# Mutations in a minibinder against TsaE

The target is the tRNA threonylcarbamoyladenosine biosynthesis protein TsaE from a Bdellovibrionales bacterium.

Target sequence: MSGPKIIENLDQYREWVQQVLVPSLSDREVLLLTGPVGVGKTQLVRYLVEALGAHEACSPSFAIHNCYEVIDRRIDHVDLYRLEDEQDLESTGFWDFFLEPRGLIIIEWAERLDSDYLPPGWTLRQVDLAFIDEGQESQRRSVNLLELRPRSN

Starting binder sequence: SKQAEREFEAMIEPMNAKTLTALGEIIAAKYAIIQNQIEILMDKKIRSKAEEARVKELKAILRTLWKQWFKTPKRLKEAREEAIAKGEDPNN

Backbone model:
Amino acid sequence: MSGPKIIENLDQYREWVQQVLVPSLSDREVLLLTGPVGVGKTQLVRYLVEALGAHEACSPSFAIHNCYEVIDRRIDHVDLYRLEDEQDLESTGFWDFFLEPRGLIIIEWAERLDSDYLPPGWTLRQVDLAFIDEGQESQRRSVNLLELRPRSN
Amino acid sequence: SKQAEREFEAMIEPMNAKTLTALGEIIAAKYAIIQNQIEILMDKKIRSKAEEARVKELKAILRTLWKQWFKTPKRLKEAREEAIAKGEDPNN
């Protein structure tokens, strides 16, 4: 289940999301997306929403938050790239994401947040993306799926 | 409320690492209880008006517990760093 995967192209990326990531999701899960600019974090979110058959559910009043809905759970995608302090978190509605009995919360740029601060009762996994080849023309990525905190209940 | 949040921060500020760890465990246990109550009510196909009101009440409690949780491990990390700087046991 865990261990680095080499992604050669977008089709392999989509397949990895469908075959590996989605089937392993728990009912209350946080995905912490880490990796450099341009590595494919946002593309992962697009493939994830697609694989789940989710629909855009809200017009967020916050520039850094998107949400989607599937039959029995909500998906909240937040990008912490420009986070300055706790007031920015409050304005995103961050505190409300964790109030549902089931959900998927996807956090880009999770390096900006200590995962110990995330609430109990949620599975925490990290999806770490890295370029494999030298230079910005690299097409290959590694994807490493790490379990940080198992479900507490 | 913002006053309740300031009071919580003031309460935990002088706590040592051992006390903060125990507080975190208490908060996590209460969080789990409230989360479970929300799950039971929201798994019902039909809820009464009283049950809908109870869900809203429980979510407000859960938000408060989540904010307290967020501050507690943050303060714990700071307390350990302060203890190390003073030559004291960071786990006490």
């Amino acid at each position: 289940m865990s261990g680095p995967k080499i992604i050669e192209n977008l089709d392999q990326y989509r397949e990895w999301v469908q075959q590996v990531l989605v089937p392993s999701l728990s009912d209350r899960e946080v995905l912490l997306l880490t990796g450099p600019v341009g590595v494919g974090k946002t593309q992962l979110v697009r493939y994830l929403v697609e694989a789940l058959g989710a629909h855009e559910a809200c017009s967020p009043s916050f520039a850094i938050h998107n949400c989607y809905e599937v039959i029995d759970r909500r998906i909240d995608h937040v990008d912490l790239y420009r986070l300055e302090d706790e007031q920015d978190l409050e304005s995103t509605g961050f505190w409300d994401f964790f109030l549902e009995p089931r959900g998927l919360i996807i956090i880009e740029w999770a390096e900006r947040l200590d995962s110990d601060y995330l609430p109990p009762g949620w599975t925490l996994r990290q999806v770490d993306l890295a370029f494999i080849d030298e230079g910005q023309e690299s097409q290959r990525r590694s994807v490493n799926l790490l379990e940080l905190r198992p479900r507490s209940n | 409320s913002k006053q309740a949040e300031r009071e919580f921060e003031a309460m935990i500020e002088p706590m040592n690492a051992k006390t903060l760890t125990a507080l975190g465990e208490i908060i996590a246990a209460k969080y789990a209880i409230i989360q479970n109550q929300i799950e039971i009510l929201m798994d019902k196909k039909i809820r009464s008006k009283a049950e809908e009101a109870r869900v809203k009440e429980l979510k407000a409690i859960l938000r408060t517990l989540w904010k307290q949780w967020f501050k507690t491990p943050k303060r714990l990390k700071e307390a350990r760093e302060e203890a190390i700087a003073k030559g004291e046991d960071p786990n006490n």

All structures and binding effects described here are computed rather than measured.

## Q35M+R54K

The Q35M+R54K mutations boost predicted affinity for the target. In binder helix 2, Met35 gives up the hydrogen bond from Gln35 to target Arg28, but still lies against that residue and also reaches Glu100 and Pro101. Binder Tyr31 gains a hydrogen bond to target Trp122, and binder Ile38 meets target Pro101. Position 54, in helix 3, makes no lasting target contact with either side chain, so Met35 is the likelier contributor, although it is not tested alone. This mutant becomes the parent sequence.

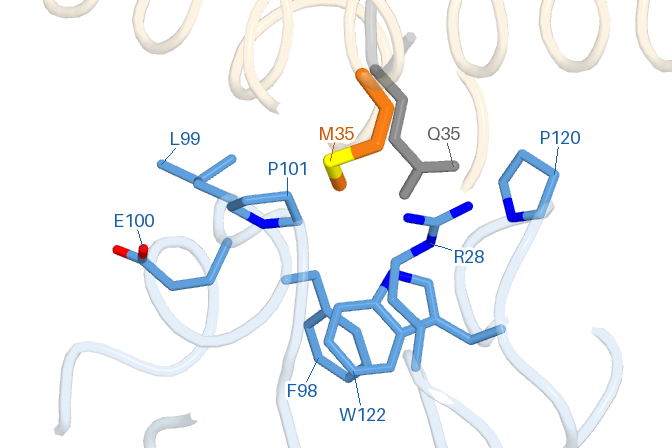
Binder mutation Q35M near target Arg28, Glu100 and Pro101, with the old side chain in gray, the new one in orange and target residues in blue. These views use one predicted model apiece and draw its polar contacts as dashes; the description keeps to bonds found in a majority of the models.

## M35F+R63A+F70M

The modelled interaction between the target and the M35F+R63A+F70M mutant suffers severely. No reliable complex is obtained, so the new contacts are unknown. In the parent sequence, Arg63 forms a salt bridge with target Asp96 and rests on Trp95 and Leu99, while binder Phe70 covers target Glu86, Leu89, Trp95 and Tyr117. Replacing these helix 3 side chains plausibly removes important support, though a bulkier residue 35 may also contribute.

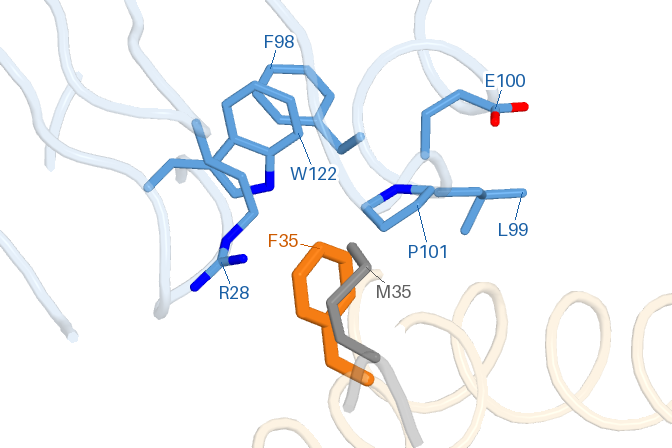
Binder mutation M35F beside target Arg28, Glu100 and Pro101.

## M35R+W66Y

With M35R+W66Y, computed target engagement is reduced relative to the parent sequence. Binder Arg35 hydrogen-bonds to the backbone of target Asn153 but brings a positive charge close to target Arg28, which is probably repulsive. In helix 3, Trp66 contacts target Phe94, Trp95, Phe98, Tyr117, Leu118 and Pro119, whereas Tyr66 here touches only Trp95 and Pro119 and lacks the hydrogen bond to the Trp95 backbone. Either mutation could account for the decline.

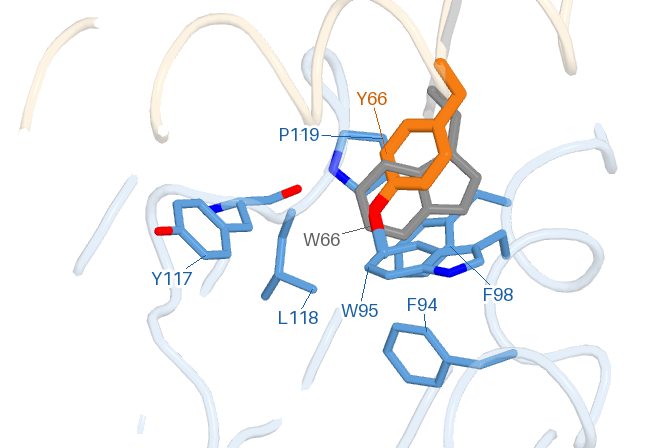
Binder mutation W66Y among target Trp95, Phe98 and Pro119.

## E39L+L62I+R63I

It would seem that E39L+L62I+R63I leaves predicted affinity far lower. The binder cannot be placed on the target with confidence. Aliphatic side chains cannot reproduce the salt bridges from binder Glu39 to target Arg28 and Arg102, or from binder Arg63 to target Asp96, which suggests a cost from lost charge pairing. L62I also alters the branching of a side chain that rests on target Leu99.

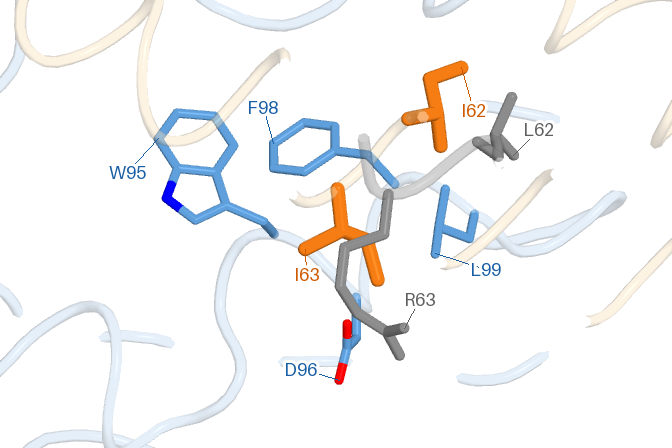
Binder mutations L62I and R63I with target Trp95, Asp96 and Leu99.

## A28F+L62V+P73L

For A28F+L62V+P73L, predicted binding deteriorates sharply relative to the parent sequence. Binder Phe28 and Val62 keep their respective target partners, Pro120 and Leu99, while Leu73 retains target Tyr117 but loses Asp116. Elsewhere, binder Tyr31 loses its hydrogen bonds to target Trp122 and the Phe98 backbone, binder Met35 leaves target Arg28, and binder Glu5 approaches the like-charged target Glu90. These scattered changes suggest a shifted fit, for which added packing by binder Arg63 and Trp69 does not compensate.

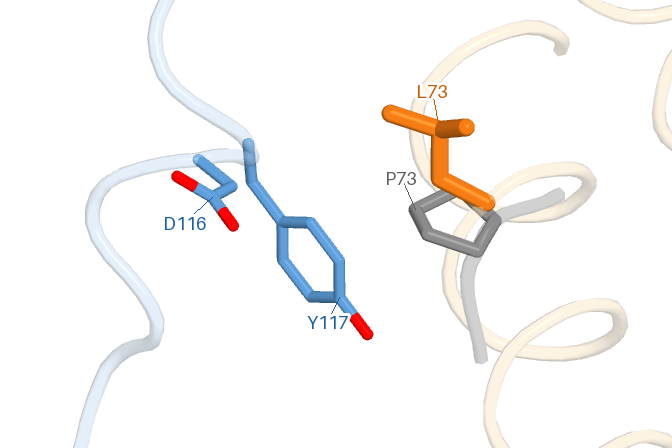
Binder mutation P73L near target Asp116 and Tyr117, with the old binder superimposed on the new pose.

## M35Q+W66Y+P73Q

The M35Q+W66Y+P73Q mutations raise predicted affinity for the target. Binder Gln35 recovers its hydrogen bond to target Arg28, while the contacts that binder Tyr31 and Ile38 gained alongside Met35 disappear. Binder Tyr66 preserves most of the hydrophobic packing of tryptophan and hydrogen-bonds to the target backbone at Tyr117 instead of Trp95. Binder Gln73, like proline, lies against target Asp116 and Tyr117.

The contrast with M35R+W66Y suggests that the fit of Tyr66 depends on the accompanying mutations. This mutant becomes the parent sequence, now differing from the start by R54K+W66Y+P73Q.

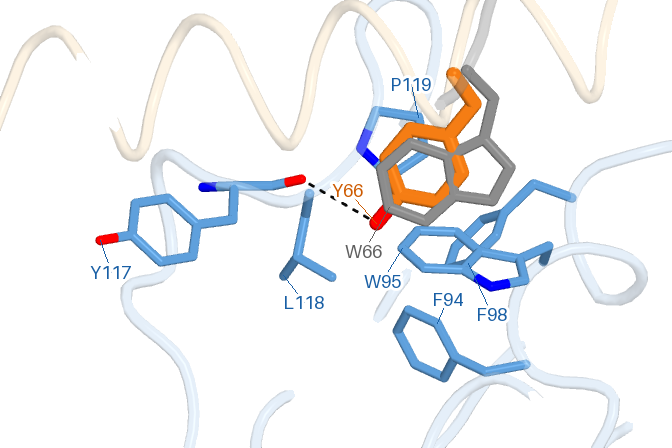
Binder mutation W66Y with target Phe94, Trp95, Phe98 and Tyr117.

## E39F+K77R

The computed interaction between the target and the E39F+K77R mutant suffers. Binder Phe39 still touches target Pro101 but cannot pair with Arg28 or Arg102, and binder Gln35 and Asp43 also lose their hold on these arginines. Binder Arg77 maintains the salt bridge to target Asp114 and adds packing there. The disrupted polar network around position 39 is therefore the more probable cause.

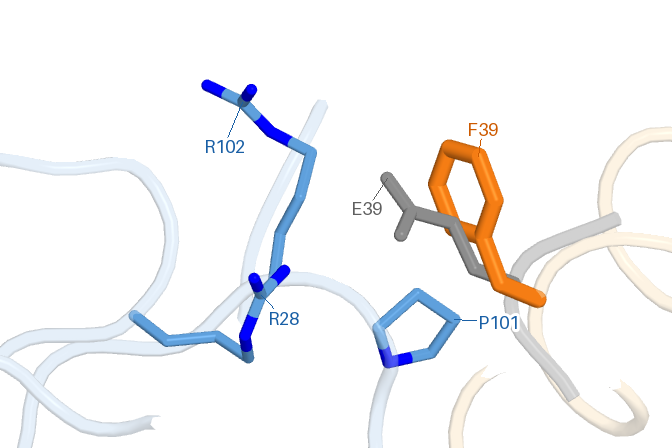
Binder mutation E39F facing target Arg28, Pro101 and Arg102.

## A28F+R63P

With A28F+R63P, predicted target engagement is greatly reduced. No dependable binding arrangement emerges. Proline at binder position 63 cannot form the salt bridge to target Asp96 and, lacking a backbone amide hydrogen, may distort helix 3. Binder Phe28 may also crowd target Pro120, which alanine already reaches.

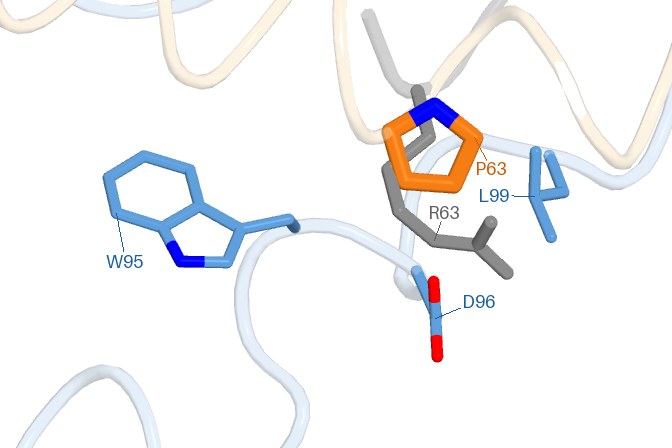
Binder mutation R63P near target Trp95, Asp96 and Leu99.

## Y31V

The Y31V mutation appears to leave modelled affinity higher. In helix 2, Val31 keeps the contact with target Pro120 and relinquishes Pro119. Binder Gln35 now hydrogen-bonds to the target Pro120 backbone. Binder Tyr66 switches its backbone partner from target Tyr117 to Phe98 and trades packing on Phe94 for Leu99, while binder Arg63 leaves target Trp95.

The gain belongs to this single mutation, perhaps because the smaller side chain lets its neighbours settle against the target backbone. Y31V is carried into the parent sequence.

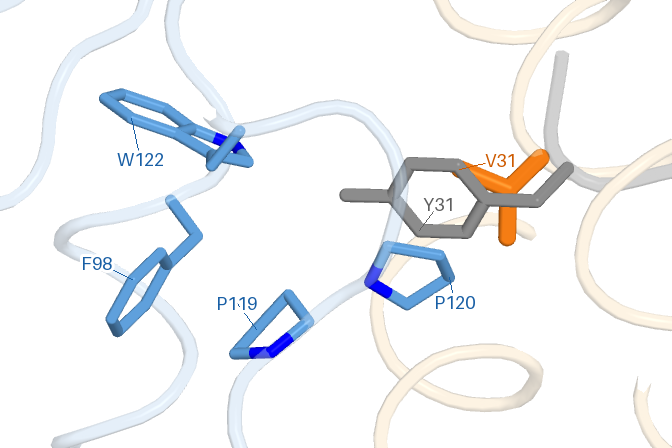
Binder mutation Y31V beside target Phe98, Pro119, Pro120 and Trp122.

## M42K

For M42K, predicted binding persists essentially unchanged. In helix 2, Lys42 lies against target Pro101 as methionine does and adds a salt bridge to target Glu100. The cost of desolvating the charges may offset their attraction. The mutation is not retained.

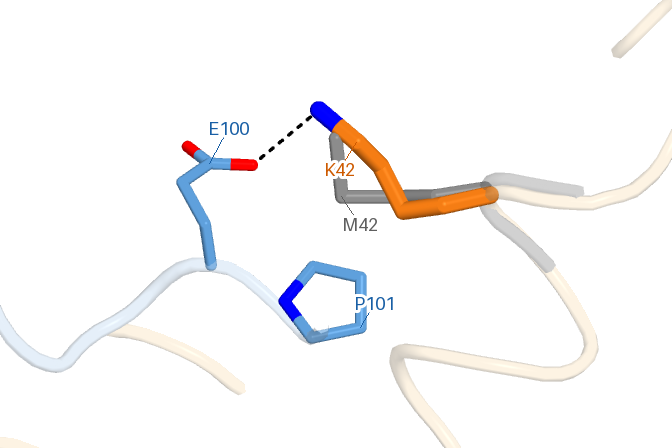
Binder mutation M42K with target Glu100 and Pro101.

## Q35H+K59V+K67M

The Q35H+K59V+K67M mutations compromise predicted affinity for the target. Binder His35 hydrogen-bonds to target Arg28 instead of the Pro120 backbone and packs against Arg28 and Gly121. In helix 3, Val59 keeps target Leu99 but loses the salt bridge to Glu100, and Met67 fails to sustain the contact of lysine with target Trp95. Binder Glu39, Tyr66 and Phe70 also shed some packing, so the penalty may be spread over several sites.

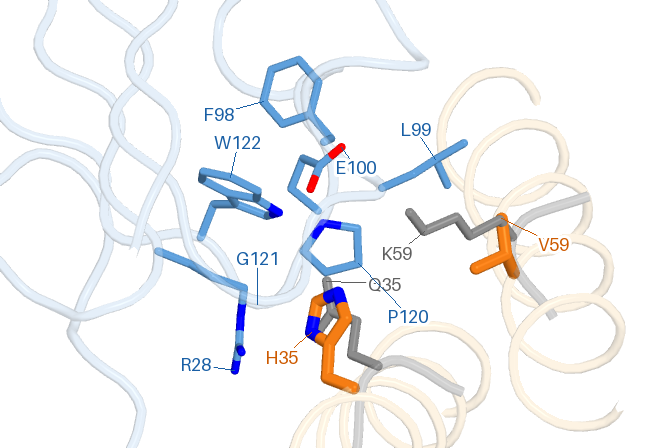
Binder mutations Q35H and K59V near target Arg28, Leu99, Glu100 and Pro120.

## K74D

The modelled interaction between the target and the K74D mutant weakens. In helix 3, Lys74 forms a salt bridge with target Glu86 and lies along Tyr117. Aspartate keeps the tyrosine contact and adds a hydrogen bond to it, but forfeits the salt bridge. Binder Phe70 also withdraws from target Leu89 and Leu113, and binder Gln73 from target Asp116. A long, positive side chain thus seems to help seat this part of the helix.

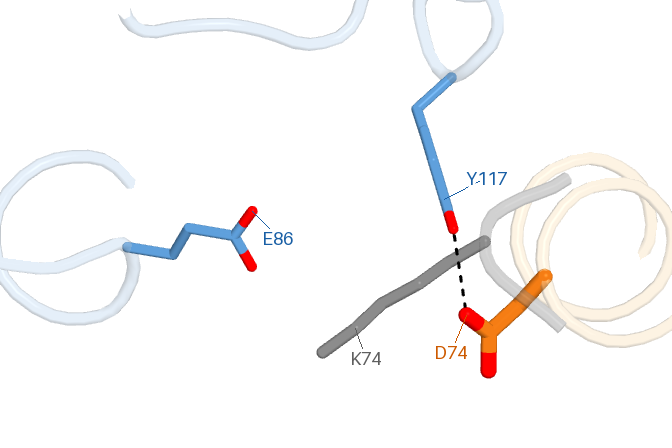
Binder mutation K74D with target Glu86 and Tyr117.

## V31T+Q73M

With V31T+Q73M, computed target engagement is comparable to that of the parent sequence. Binder Thr31, similar in shape to valine, still touches target Pro120, and binder Met73 preserves the contacts with target Asp116 and Tyr117. Polarity seems to matter little at these sites, unless the two effects cancel. Neither mutation is kept.

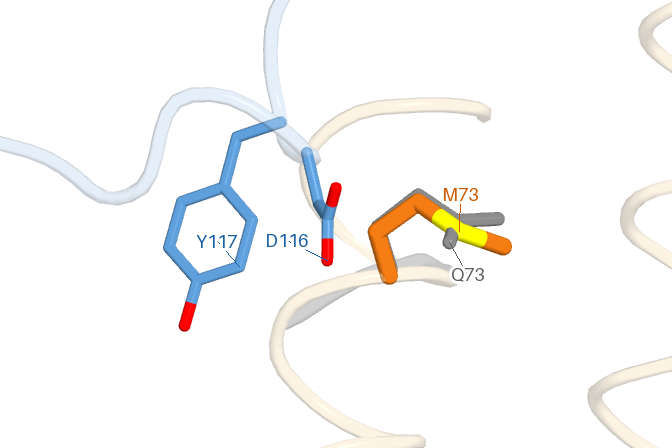
Binder mutation Q73M beside target Asp116 and Tyr117.

## A60K

It would seem that A60K leaves predicted affinity about where it was. Neither alanine nor lysine at this helix 3 position engages the target persistently, which probably explains the indifference. The parent sequence keeps Ala60.

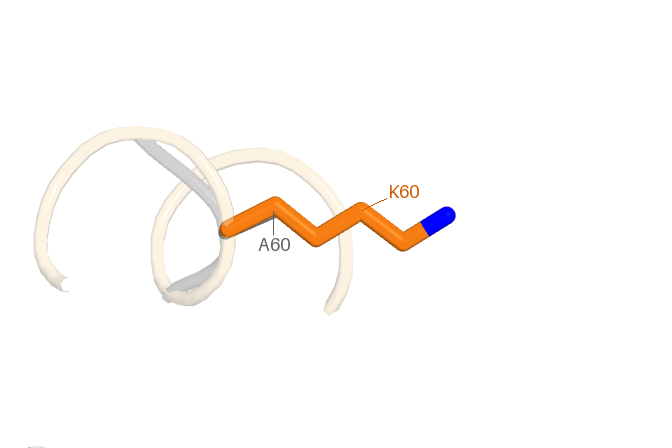
Binder mutation A60K, with no target residue near enough to be drawn.

## A28Y+Q35P+K59A

For A28Y+Q35P+K59A, expected binding deteriorates relative to the parent sequence. Binder Tyr28 remains on target Pro120. Binder Pro35 touches target Arg28 but loses the hydrogen bond to the Pro120 backbone and may bend helix 2. Binder Ala59 only grazes target Leu99 and cannot pair with Glu100. Although binder Tyr66 gains a hydrogen bond to target Arg28, binder Glu39 loses its salt bridge to that residue and binder Met42 leaves target Pro101. The individual contributions cannot be separated.

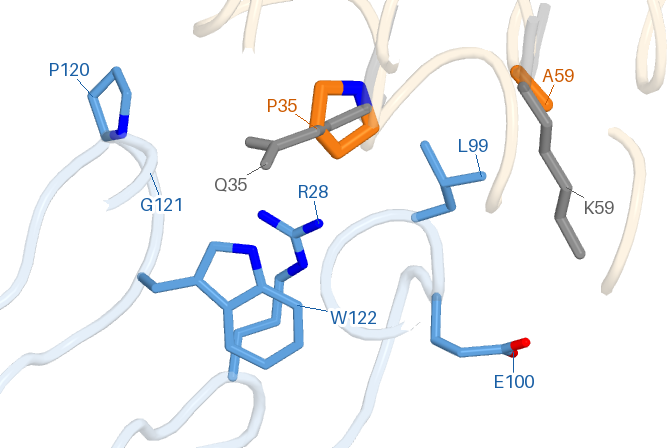
Binder mutations Q35P and K59A near target Arg28, Leu99, Glu100 and Pro120.

## Y31V+R54K+W66Y+P73Q

The best design overall carries Y31V+R54K+W66Y+P73Q. Its predicted binding is far better than that of the starting binder, and its interface is modelled with confidence.

Final binder sequence: SKQAEREFEAMIEPMNAKTLTALGEIIAAKVAIIQNQIEILMDKKIRSKAEEAKVKELKAILRTLYKQWFKTQKRLKEAREEAIAKGEDPNN

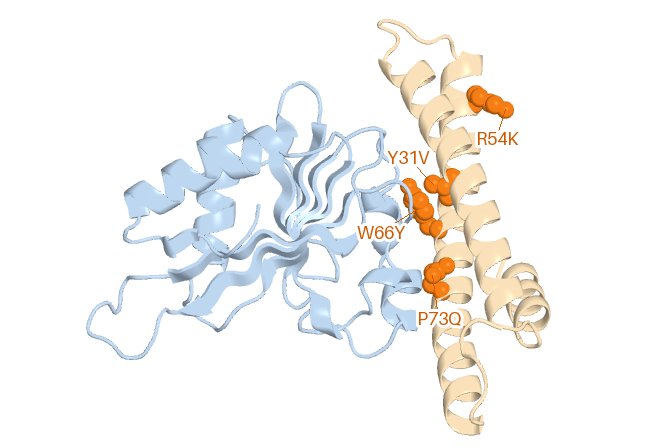
The whole final complex, with the target in pale blue, the binder in pale orange and the side chains of Y31V+R54K+W66Y+P73Q as orange spheres.

The predictions favor an aromatic core on binder helix 3. Tyr66 covers target Trp95, Phe98, Leu99, Pro119 and Pro120, Trp69 hydrogen-bonds to the target backbone at Asp116 and Leu118, and Phe70 reaches target Leu89, Leu113 and Tyr117. On helix 2, they favor compact side chains facing target Pro120: alanine at 28 and valine, or possibly threonine, at 31. Position 35 appears best served by a flexible, neutral residue such as glutamine or methionine.

Around this core, the predictions favor complementary charges. Binder Glu39 and Asp43 face the basic patch of target Arg28 and Arg102, while binder Lys59, Arg63, Lys74 and Lys77 pair with target Glu100, Asp96, Glu86 and Asp114, respectively. Added lysines at binder positions 42 or 60 bring no computed benefit, and position 73 appears to accept glutamine or methionine.

The clearest change to avoid in the binder is charge reversal at 74, which is tested alone. On the evidence of combined mutations only, the predictions also disfavor replacing Arg63, Glu39 or Lys59, placing an aromatic ring at 28, exchanging Leu62 for a β-branched residue, putting arginine or a ring-bearing side chain at 35, and introducing proline into either contact helix.